Engineer: Let's start with the two sequences.
Target, an acyl carrier protein from Azohydromonas lata (possibly one domain of it): MSSAGMQSCGHNEDGVEAGVEEIFREVLMAPALTLEPQMVTGDHERWDSMANVEILLACEARWGIEFRFAEIDAIRSVGDLVRAIRMARSRR
Binder, a nanobody, as it stands at the start: QVQLQESGGGSVQPGGSLTLSCAASGYTENIVVMGWFRQAPGKENEGVAAIVTLYGVTTYADSVKGRFTISRDNAKDTVYLRMNSLKPEDTAIYYCASKETLNLYGDDYDYWGQGTQVTVSS

Modelled complex:
């Protein structure tokens, strides 16, 4: 009971963190990968510039969003990406 | 908003080379992708090459891989298409295009140039 609750709290209720992790696992061909917010490009061998583009495109498709230049330029880490997705989803 | 101007077209013999340039002006700071398209007489518009401005990631049509190279000069908002080993089937009007979204694989570009003619013949 308590450990299931802790596990649920570890994944944000909007599903963005879990969805990003799934996308990284697929794009980087790393099914056991666990993301941390501080991770940046280069922390995984397959996480190069092409992989960045693929990850961003997958995120756009998953949440029906479109990143703009300034948003793309501001993404440095996994945490930045999660924040950018949340901000893009809330734009109207 | 964004204006695109191609240059560098002309006539060459098979096996020759040309470099096309595309200068962007206006509100260029939001450009995410720039690309080259071509239209041969009687054919549909075809994507040739594209580049993501921030990452330098490029993609090419299979028919031009290994012969054409897209590159960008960030300081001048200029994209180049270096075309080597030209063939008669490369004869077309070449168009520069830009868009403010990331999708490399579509033809939903926001802004288009006037086109520049490339003719490959004896």
């Amino acid at each position: 009971m308590s450990s299931a609750g802790m596990q649920s709290c570890g994944h944000n209720e909007d599903g963005v963190e879990a969805g990003v992790e799934e996308i990284f696992r697929e794009v980087l061909m790393a099914p056991a990968l666990t993301l941390e917010p501080q991770m940046v490009t280069g922390d995984h061998e397959r996480w190069d510039s092409m992989a960045n583009v693929e990850i961003l495109l997958a995120c756009e498709a998953r949440w029906g969003i479109e990143f703009r230049f300034a948003e793309i330029d501001a993404i440095r880490s996994v945490g930045d990406l999660v924040r950018a997705i949340r901000m893009a989803r809330s734009r109207r | 908003q964004v204006q695109l101007q191609e240059s560098g077209g002309g006539s060459v013999q098979p096996g020759g080379s040309l470099t096309l340039s595309c200068a962007a002006s206006g509100y260029t700071e939001n450009i995410v992708v720039m690309g080259w398209f071509r239209q041969a007489p009687g054919k549909e518009n075809e994507g040739v090459a594209a580049i993501v401005t921030l990452y330098g990631v490029t993609t090419y049509a299979d028919s031009v891989k290994g012969r054409f190279t897209i590159s960008r000069d960030n300081a001048k908002d200029t994209v180049y298409l270096r075309m080597n080993s030209l063939k008669p089937e490369d004869t077309a009007i070449y168009y520069c295009a830009s868009k403010e979204t990331l999708n490399l694989y579509g033809d939903d570009y926001d802004y288009w140039g006037q086109g520049t003619q490339v003719t490959v013949s004896s």

Analyst: Every structure and outcome we discuss is computed; nothing here has been measured. Residues are numbered sequentially along each chain as shown.

Engineer: What does the site look like?

Analyst: It is mostly helical and greasy. Target residues Val53, Leu56, Leu57, Phe69 and Ile72 form a nonpolar surface, with Ser49, Met50 and the acids Glu60, Glu66 and Asp73 around it. In the starting model, binder Val32 in CDR1 lies against Phe69 and Ile72. From CDR2, Leu54 covers Phe69, Ile72 and Asp73, Tyr55 covers Val53, Leu56 and Ile72, and Val57 sits on Ser49, Met50 and Val53. Leu102 in CDR3 meets Leu56 and Leu57. This design is our first reference.

Engineer: The first step pairs two CDR2 swaps, p.Leu54Ile and p.Tyr55Asn. What happens?

Analyst: The pair is much less likely to bind, by the model, so the reference stays. Leu54 and Tyr55 both rest on the greasy surface, and with the swaps neither has a dependable placement. Asparagine is polar and lacks an aromatic ring, which probably suits Val53 and Leu56 poorly, but the two swaps can't be separated.

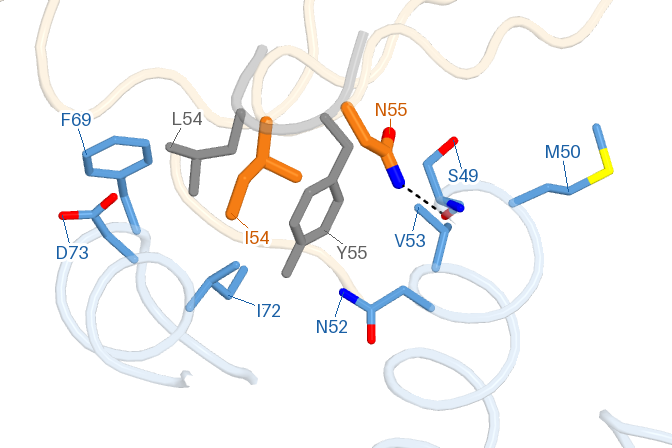
Binder swaps p.Leu54Ile and p.Tyr55Asn, old side chains gray and new ones orange, near target residues (blue) including Val53, Phe69, Ile72 and Asp73. Each close-up shows one of several predicted models, with close polar atoms joined by dashes; the text follows the consensus of the predictions, so the two can differ.

Engineer: Now p.Tyr55Ile alone. It stays hydrophobic but gives up the ring.

Analyst: It is predicted to be very harmful, and the reference is unchanged. Tyr55 had been packed against target Val53, Leu56 and Ile72; with isoleucine, the model finds no reliable arrangement. As this swap is alone, the loss belongs to it. Being hydrophobic seems not to be enough here, perhaps because the ring covers more surface.

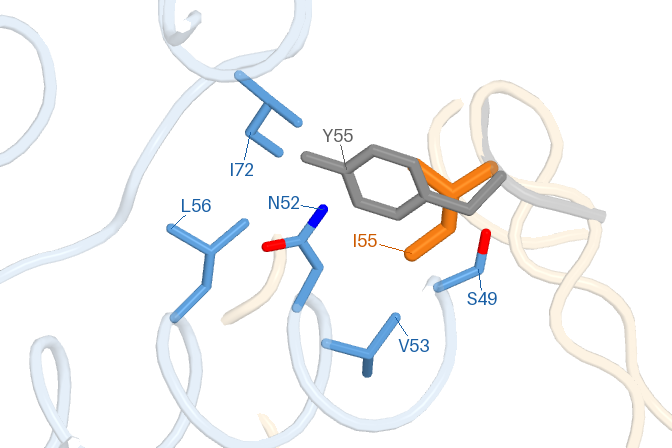
Binder swap p.Tyr55Ile, laid onto the earlier design's pose, near target residues Val53, Leu56 and Ile72.

Engineer: The next step joins p.Val32Ile in CDR1 with p.Leu102His in CDR3.

Analyst: The calculation strongly disfavors it, and the reference holds. Val32 had touched target Phe69 and Ile72, and Leu102 had touched Leu56 and Leu57; neither replacement is placed with confidence. Histidine is more polar than leucine, a likely mismatch for two target leucines, though the blame can't be divided.

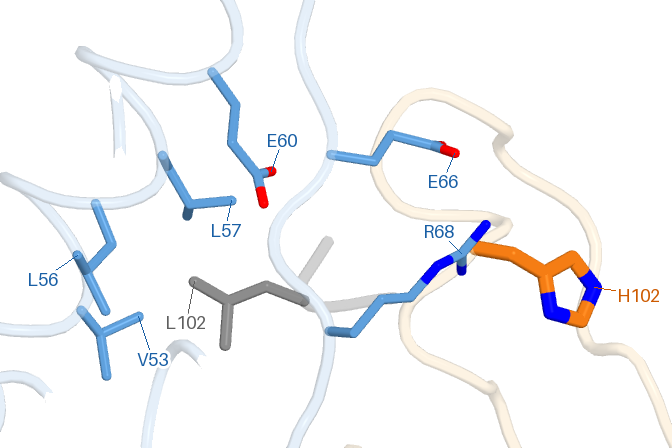
Binder swap p.Leu102His, laid onto the earlier design's pose, near target residues Leu56, Leu57 and Glu60.

Engineer: What about p.Thr101Ser in CDR3, which removes just one methyl group?

Analyst: It ranks far worse in the predictions, so it isn't kept. Thr101 only grazes target Glu66 in the reference, and the serine version has no trustworthy pose. So slight a contact doesn't explain so large a drop.

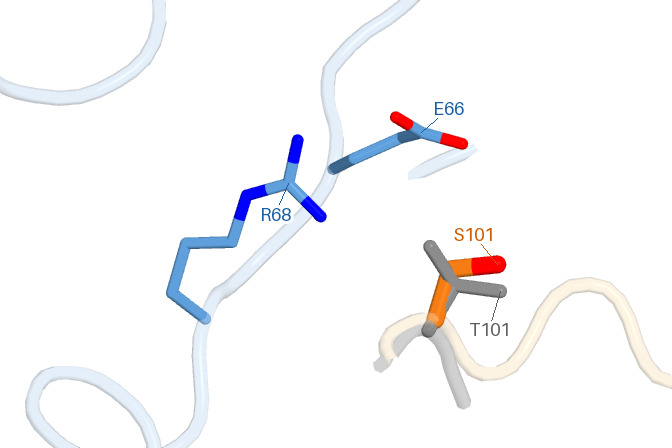
Binder swap p.Thr101Ser, laid onto the earlier design's pose, near target residues Glu66 and Arg68.

Engineer: Then p.Glu29Phe in CDR1 together with p.Leu54Ser in CDR2?

Analyst: This pair is predicted to bind worse, a plain loss rather than a drastic one, and the reference stays. Phe29 brushes target Phe69 no more firmly than Glu29 did. At position 54, firm packing on Phe69, Ile72 and Asp73 shrinks to a light touch on the first two. Serine is short and polar, so it probably offers that surface too little.

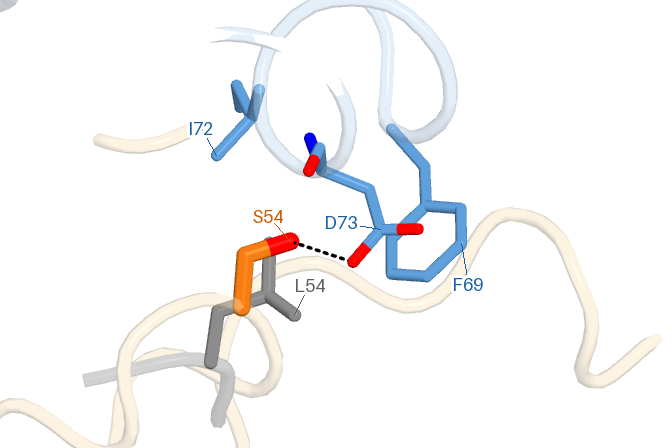
Binder swap p.Leu54Ser near target residues Phe69, Ile72 and Asp73.

Engineer: The next step puts p.Ile31Leu in CDR1 alongside p.Leu54Tyr in CDR2.

Analyst: Together they are much less likely to bind, by the model, and neither is carried forward. Ile31 had made only faint contact with target Phe69, while Leu54 was well packed on Phe69, Ile72 and Asp73. Neither new side chain is confidently positioned. The contacts don't show which swap matters more.

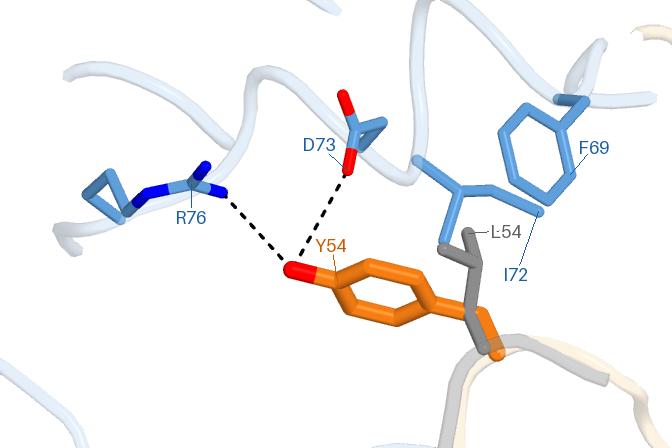
Binder swap p.Leu54Tyr near target residues Phe69, Ile72 and Asp73.

Engineer: Here is p.Leu54Tyr again, this time with p.Gly106Ser in CDR3.

Analyst: This pair is predicted to be helpful, and both swaps enter the reference. Tyr54 keeps the packing on target Phe69, Ile72 and Asp73 and adds a hydrogen bond to Asp73. Residue 106 has no steady target contact before or after. Elsewhere on the binder, Val52 now packs on Val53, Tyr55 on Ser49 and Leu102 on Glu60. Tyrosine can be both greasy and polar, which may suit a spot where Phe69 and Ile72 adjoin an acid, but the gain belongs to the pair.

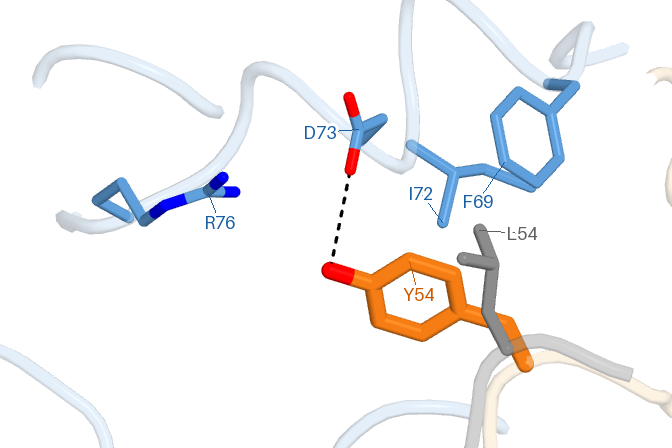
Binder swap p.Leu54Tyr near target residues Phe69, Ile72, Asp73 and Arg76.

Engineer: On that new reference, p.Val32Ile returns with p.Tyr105Arg in CDR3.

Analyst: The step is predicted to bind far worse, so the reference keeps Val32 and Tyr105. Val32 had been against target Phe69 and Ile72, and Tyr105 against Leu57; the model is sure of neither replacement. Arginine's charge is a likely poor match for Leu57, although p.Val32Ile could contribute.

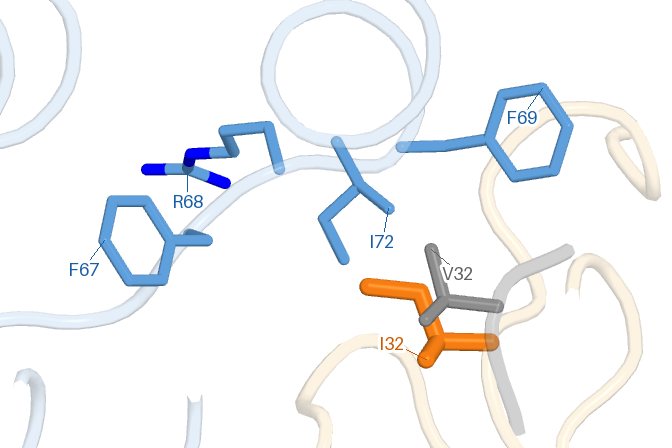
Binder swap p.Val32Ile near target residues Arg68, Phe69 and Ile72.

Engineer: Next is p.Asn103Tyr alone, in CDR3.

Analyst: It is strongly disfavored by the calculation, and Asn103 stays. Asn103 packs on target Glu66 and hydrogen-bonds to it, while its backbone hydrogen-bonds to Glu60. Tyr103 still packs on Glu66, but both hydrogen bonds are gone, and so is the contact between binder Tyr105 and Leu57. Asn30 gains packing on Phe69, which doesn't make up for it. The larger ring probably disturbs this part of the loop.

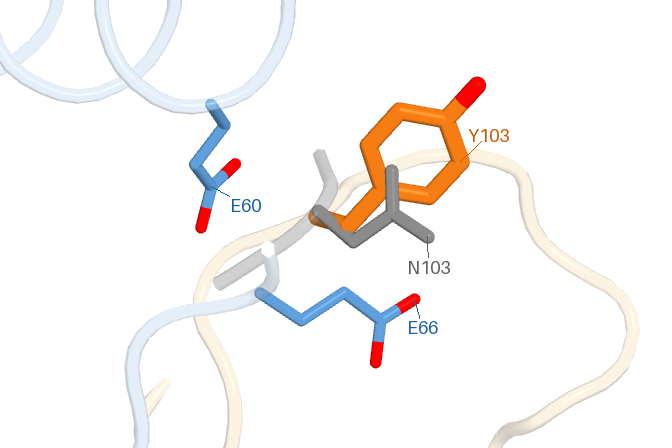
Binder swap p.Asn103Tyr near target residues Glu60 and Glu66.

Engineer: How do two phenylalanines do, p.Asn30Phe in CDR1 and p.Val52Phe in CDR2?

Analyst: They rank far worse, by the model, and the reference is unchanged. Asn30 had scarcely met target Phe69, but Val52 was packed on Val53. With both swaps in place, the interface can't be modelled reliably. Phenylalanine is much bulkier than valine, so crowding at position 52 is plausible, though not isolated.

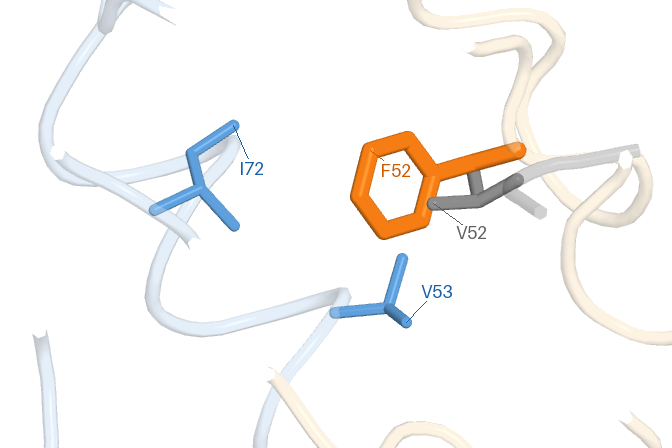
Binder swap p.Val52Phe near target residues Val53 and Ile72.

Engineer: Now p.Val32Ile comes with p.Leu104Pro in CDR3.

Analyst: The pair is more likely to bind, by the model, and both swaps join the reference. The contacts don't explain why. Ile32 keeps target Phe69 but loses Ile72, and Pro104 only skims Leu57, where Leu104 had packed. Asn103 now packs on Leu57, yet Tyr54 loses its hydrogen bond to Asp73, Tyr55 its contact with Ser49, and Thr101 its contact with Glu66. Proline is rigid and may steady the loop, but neither swap can be credited alone.

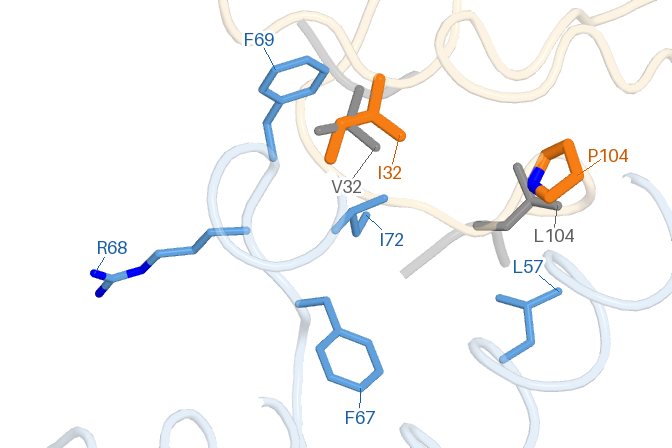
Binder swaps p.Val32Ile and p.Leu104Pro near target residues Leu57, Phe69 and Ile72.

Engineer: With those in place, the next step is p.Tyr55Thr plus p.Leu102Ile.

Analyst: It is predicted to be very harmful, and neither swap is kept. In the current reference, Tyr55 covers target Asn52, Val53, Leu56 and Ile72, and Leu102 covers Leu56, Leu57 and Glu60. Neither new residue finds a dependable position. Threonine is small and has no ring, so it probably covers much less, but p.Leu102Ile may share the blame.

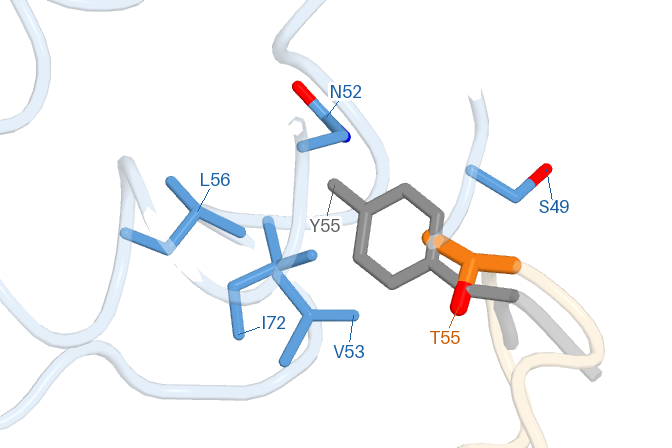
Binder swap p.Tyr55Thr near target residues Asn52, Val53, Leu56 and Ile72.

Engineer: Then p.Tyr54Leu alone, which restores the starting residue in CDR2.

Analyst: This one is favored by the calculation, so Leu54 goes back into the reference. Both side chains pack on target Phe69, Ile72 and Asp73, so the listed contacts don't account for the gain. Tyr54 had already lost its hydrogen bond to Asp73, which may leave a purely greasy side chain the better match. Here the effect does belong to one swap.

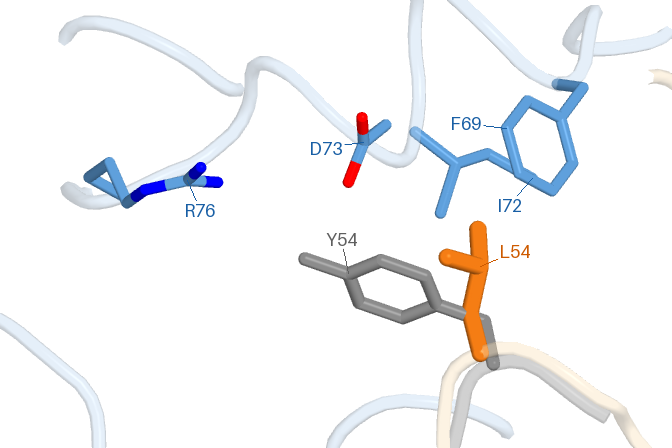
Binder swap p.Tyr54Leu near target residues Phe69, Ile72 and Asp73.

Engineer: Now p.Tyr55Phe, which keeps the ring and drops the hydroxyl, with p.Leu102Ile.

Analyst: The pair is predicted to bind far worse, and the reference stays. Both original residues were well packed, Tyr55 on target Asn52, Val53, Leu56 and Ile72, and Leu102 on Leu56, Leu57 and Glu60. Neither replacement is placed with confidence. The missing hydroxyl might matter, or the altered shape at 102; this step can't say which.

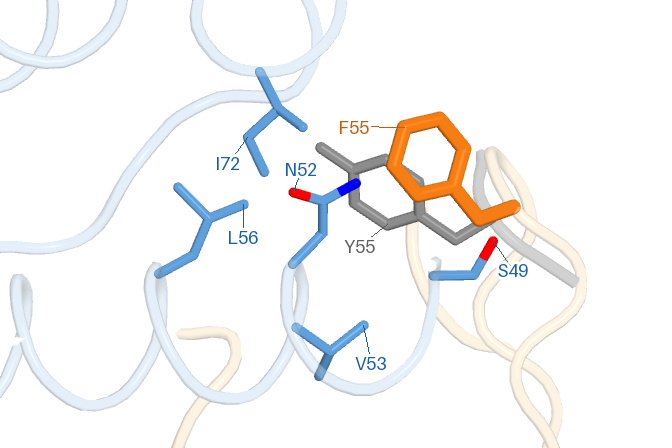
Binder swap p.Tyr55Phe, laid onto the earlier design's pose, near target residues Asn52, Val53, Leu56 and Ile72.

Engineer: What of p.Asn30Val in CDR1 with p.Asn103Gln in CDR3?

Analyst: By the model, it is much less likely to bind, so both asparagines remain. Asn30 makes only marginal contact with target Phe69, whereas Asn103 packs on Leu57. The prediction offers no firm pose for either new residue. Glutamine has the same amide on a longer chain, so length may count at 103, if that swap is responsible.

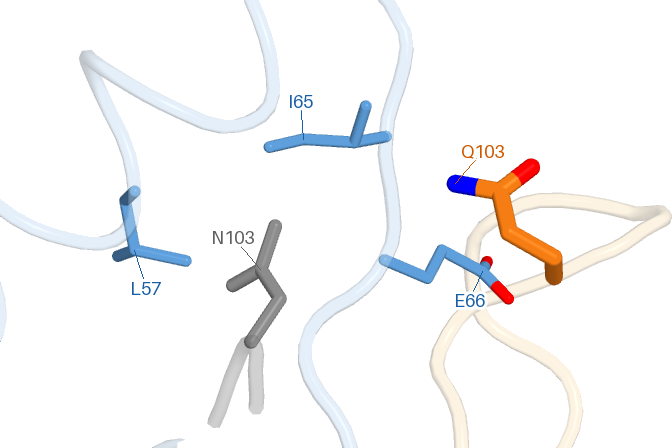
Binder swap p.Asn103Gln, laid onto the earlier design's pose, near target residues Leu57, Ile65 and Glu66.

Engineer: Next, p.Leu54Tyr is combined with p.Leu102Pro.

Analyst: The calculation strongly disfavors this step, and both leucines stay. Leu54 had packed on target Phe69, Ile72 and Asp73, and Leu102 on Leu56, Leu57 and Glu60; the model can't place their replacements. Proline is smaller and stiffer than leucine, so it probably fills the space at 102 less well, but the swaps came together.

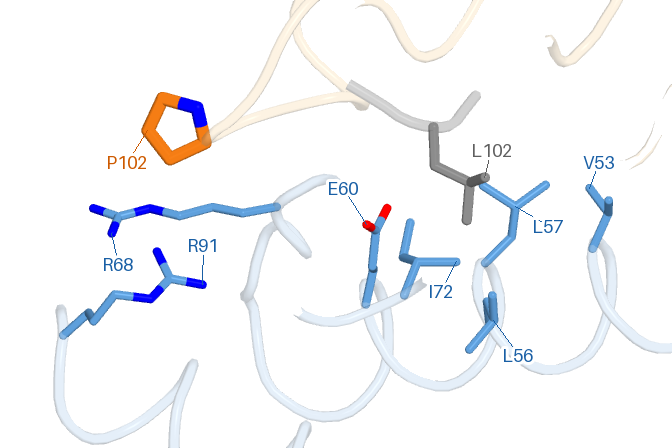
Binder swap p.Leu102Pro, laid onto the earlier design's pose, near target residues Leu56, Leu57 and Glu60.

Engineer: And p.Tyr55Lys with p.Leu102Val?

Analyst: They are predicted to be very harmful, and the reference doesn't move. Tyr55's packing on target Asn52, Val53, Leu56 and Ile72, and Leu102's on Leu56, Leu57 and Glu60, give way to an uncertain interface. Lysine brings a charge to a largely greasy patch, a likely handicap, while the shorter valine may also cost contact.

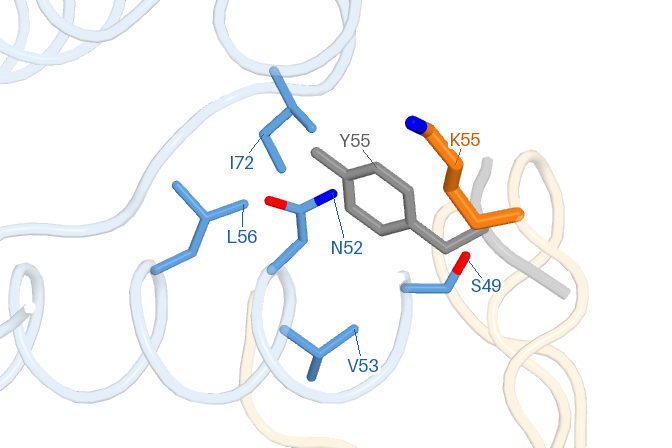
Binder swap p.Tyr55Lys, laid onto the earlier design's pose, near target residues Val53, Leu56 and Ile72.

Engineer: Here is a single CDR3 swap, p.Pro104Tyr.

Analyst: It ranks far worse in the predictions, and Pro104 stays. The proline only skims target Val53 and Leu57, and tyrosine there has no settled pose. Since little contact was at stake, the large, flexible side chain may simply not fit.

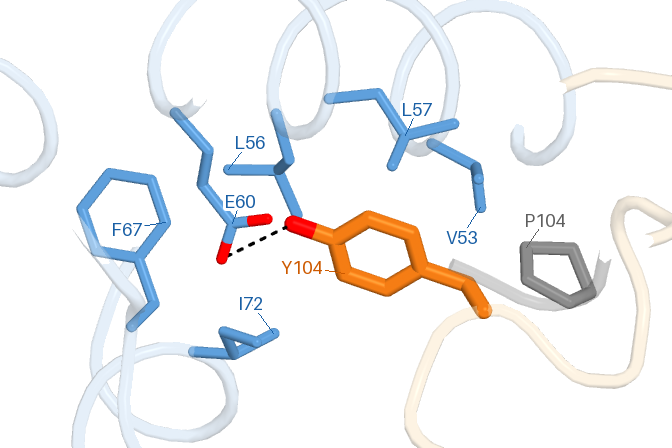
Binder swap p.Pro104Tyr near target residues Val53, Leu56 and Leu57.

Engineer: Then p.Asn103Tyr alone, now on the current reference.

Analyst: It is predicted to bind far worse, so Asn103 is retained. Here Asn103 packs on target Leu57, and the tyrosine version has no reliable placement. The same swap was disfavored on an earlier reference, where Asn103 had different contacts. Tyrosine's bulk is a likely reason in both.

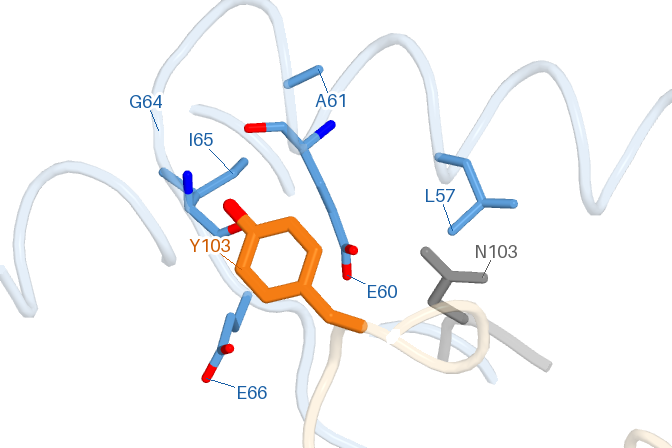
Binder swap p.Asn103Tyr, laid onto the earlier design's pose, near target residues Leu57, Glu60 and Glu66.

Engineer: Which design is the overall best, then?

Analyst: The current reference, which is predicted to bind far better than the start. It differs by p.Val32Ile, p.Leu104Pro and p.Gly106Ser; position 54 is leucine again.
Final binder: QVQLQESGGGSVQPGGSLTLSCAASGYTENIIVMGWFRQAPGKENEGVAAIVTLYGVTTYADSVKGRFTISRDNAKDTVYLRMNSLKPEDTAIYYCASKETLNPYSDDYDYWGQGTQVTVSS

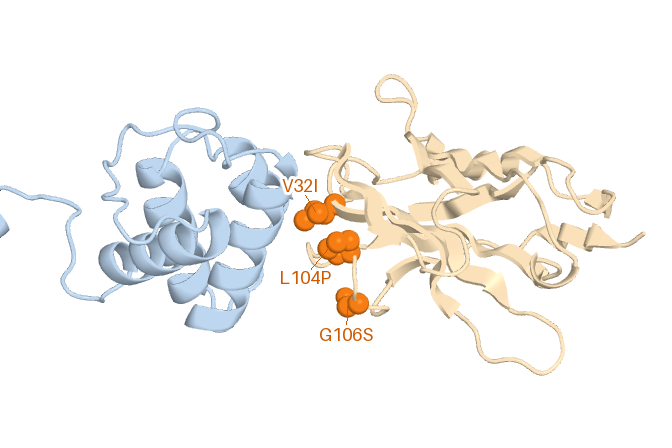
The whole final complex, with the target pale blue, the binder pale orange, and the side chains that differ from the start shown as orange spheres.

Engineer: So what does this target want from a binder?

Analyst: The predictions favor a greasy, closely fitted surface centered on CDR2. Position 55 wants tyrosine: isoleucine alone is strongly disfavored, and asparagine, threonine, phenylalanine and lysine all do badly, though each came with another swap. Position 54 wants a sizeable hydrophobic side chain against target Phe69 and Ile72. Leucine beats tyrosine in the one direct comparison, and serine loses contact. Val52 and Val57 complete the patch on Val53; phenylalanine at 52 did badly in a pair, and 57 was never varied.

In CDR3, the predictions favor keeping Leu102 on Leu56, Leu57 and Glu60. Histidine, isoleucine, proline and valine all appear in strongly disfavored pairs, so shape may matter as well as greasiness, but none was tested alone. Asn103 is best left alone, and tyrosine there is the clearest thing to avoid. Proline suits 104 better than tyrosine does, and even the mild p.Thr101Ser is predicted to be costly.

In CDR1, a small hydrophobic residue at 32 suits Phe69. Isoleucine was part of one helpful pair and two harmful ones, so its own effect remains open, as does that of Ser106, which has no steady contact with the target. Broadly, the predictions advise against putting charge, extra bulk or short polar side chains into the greasy center.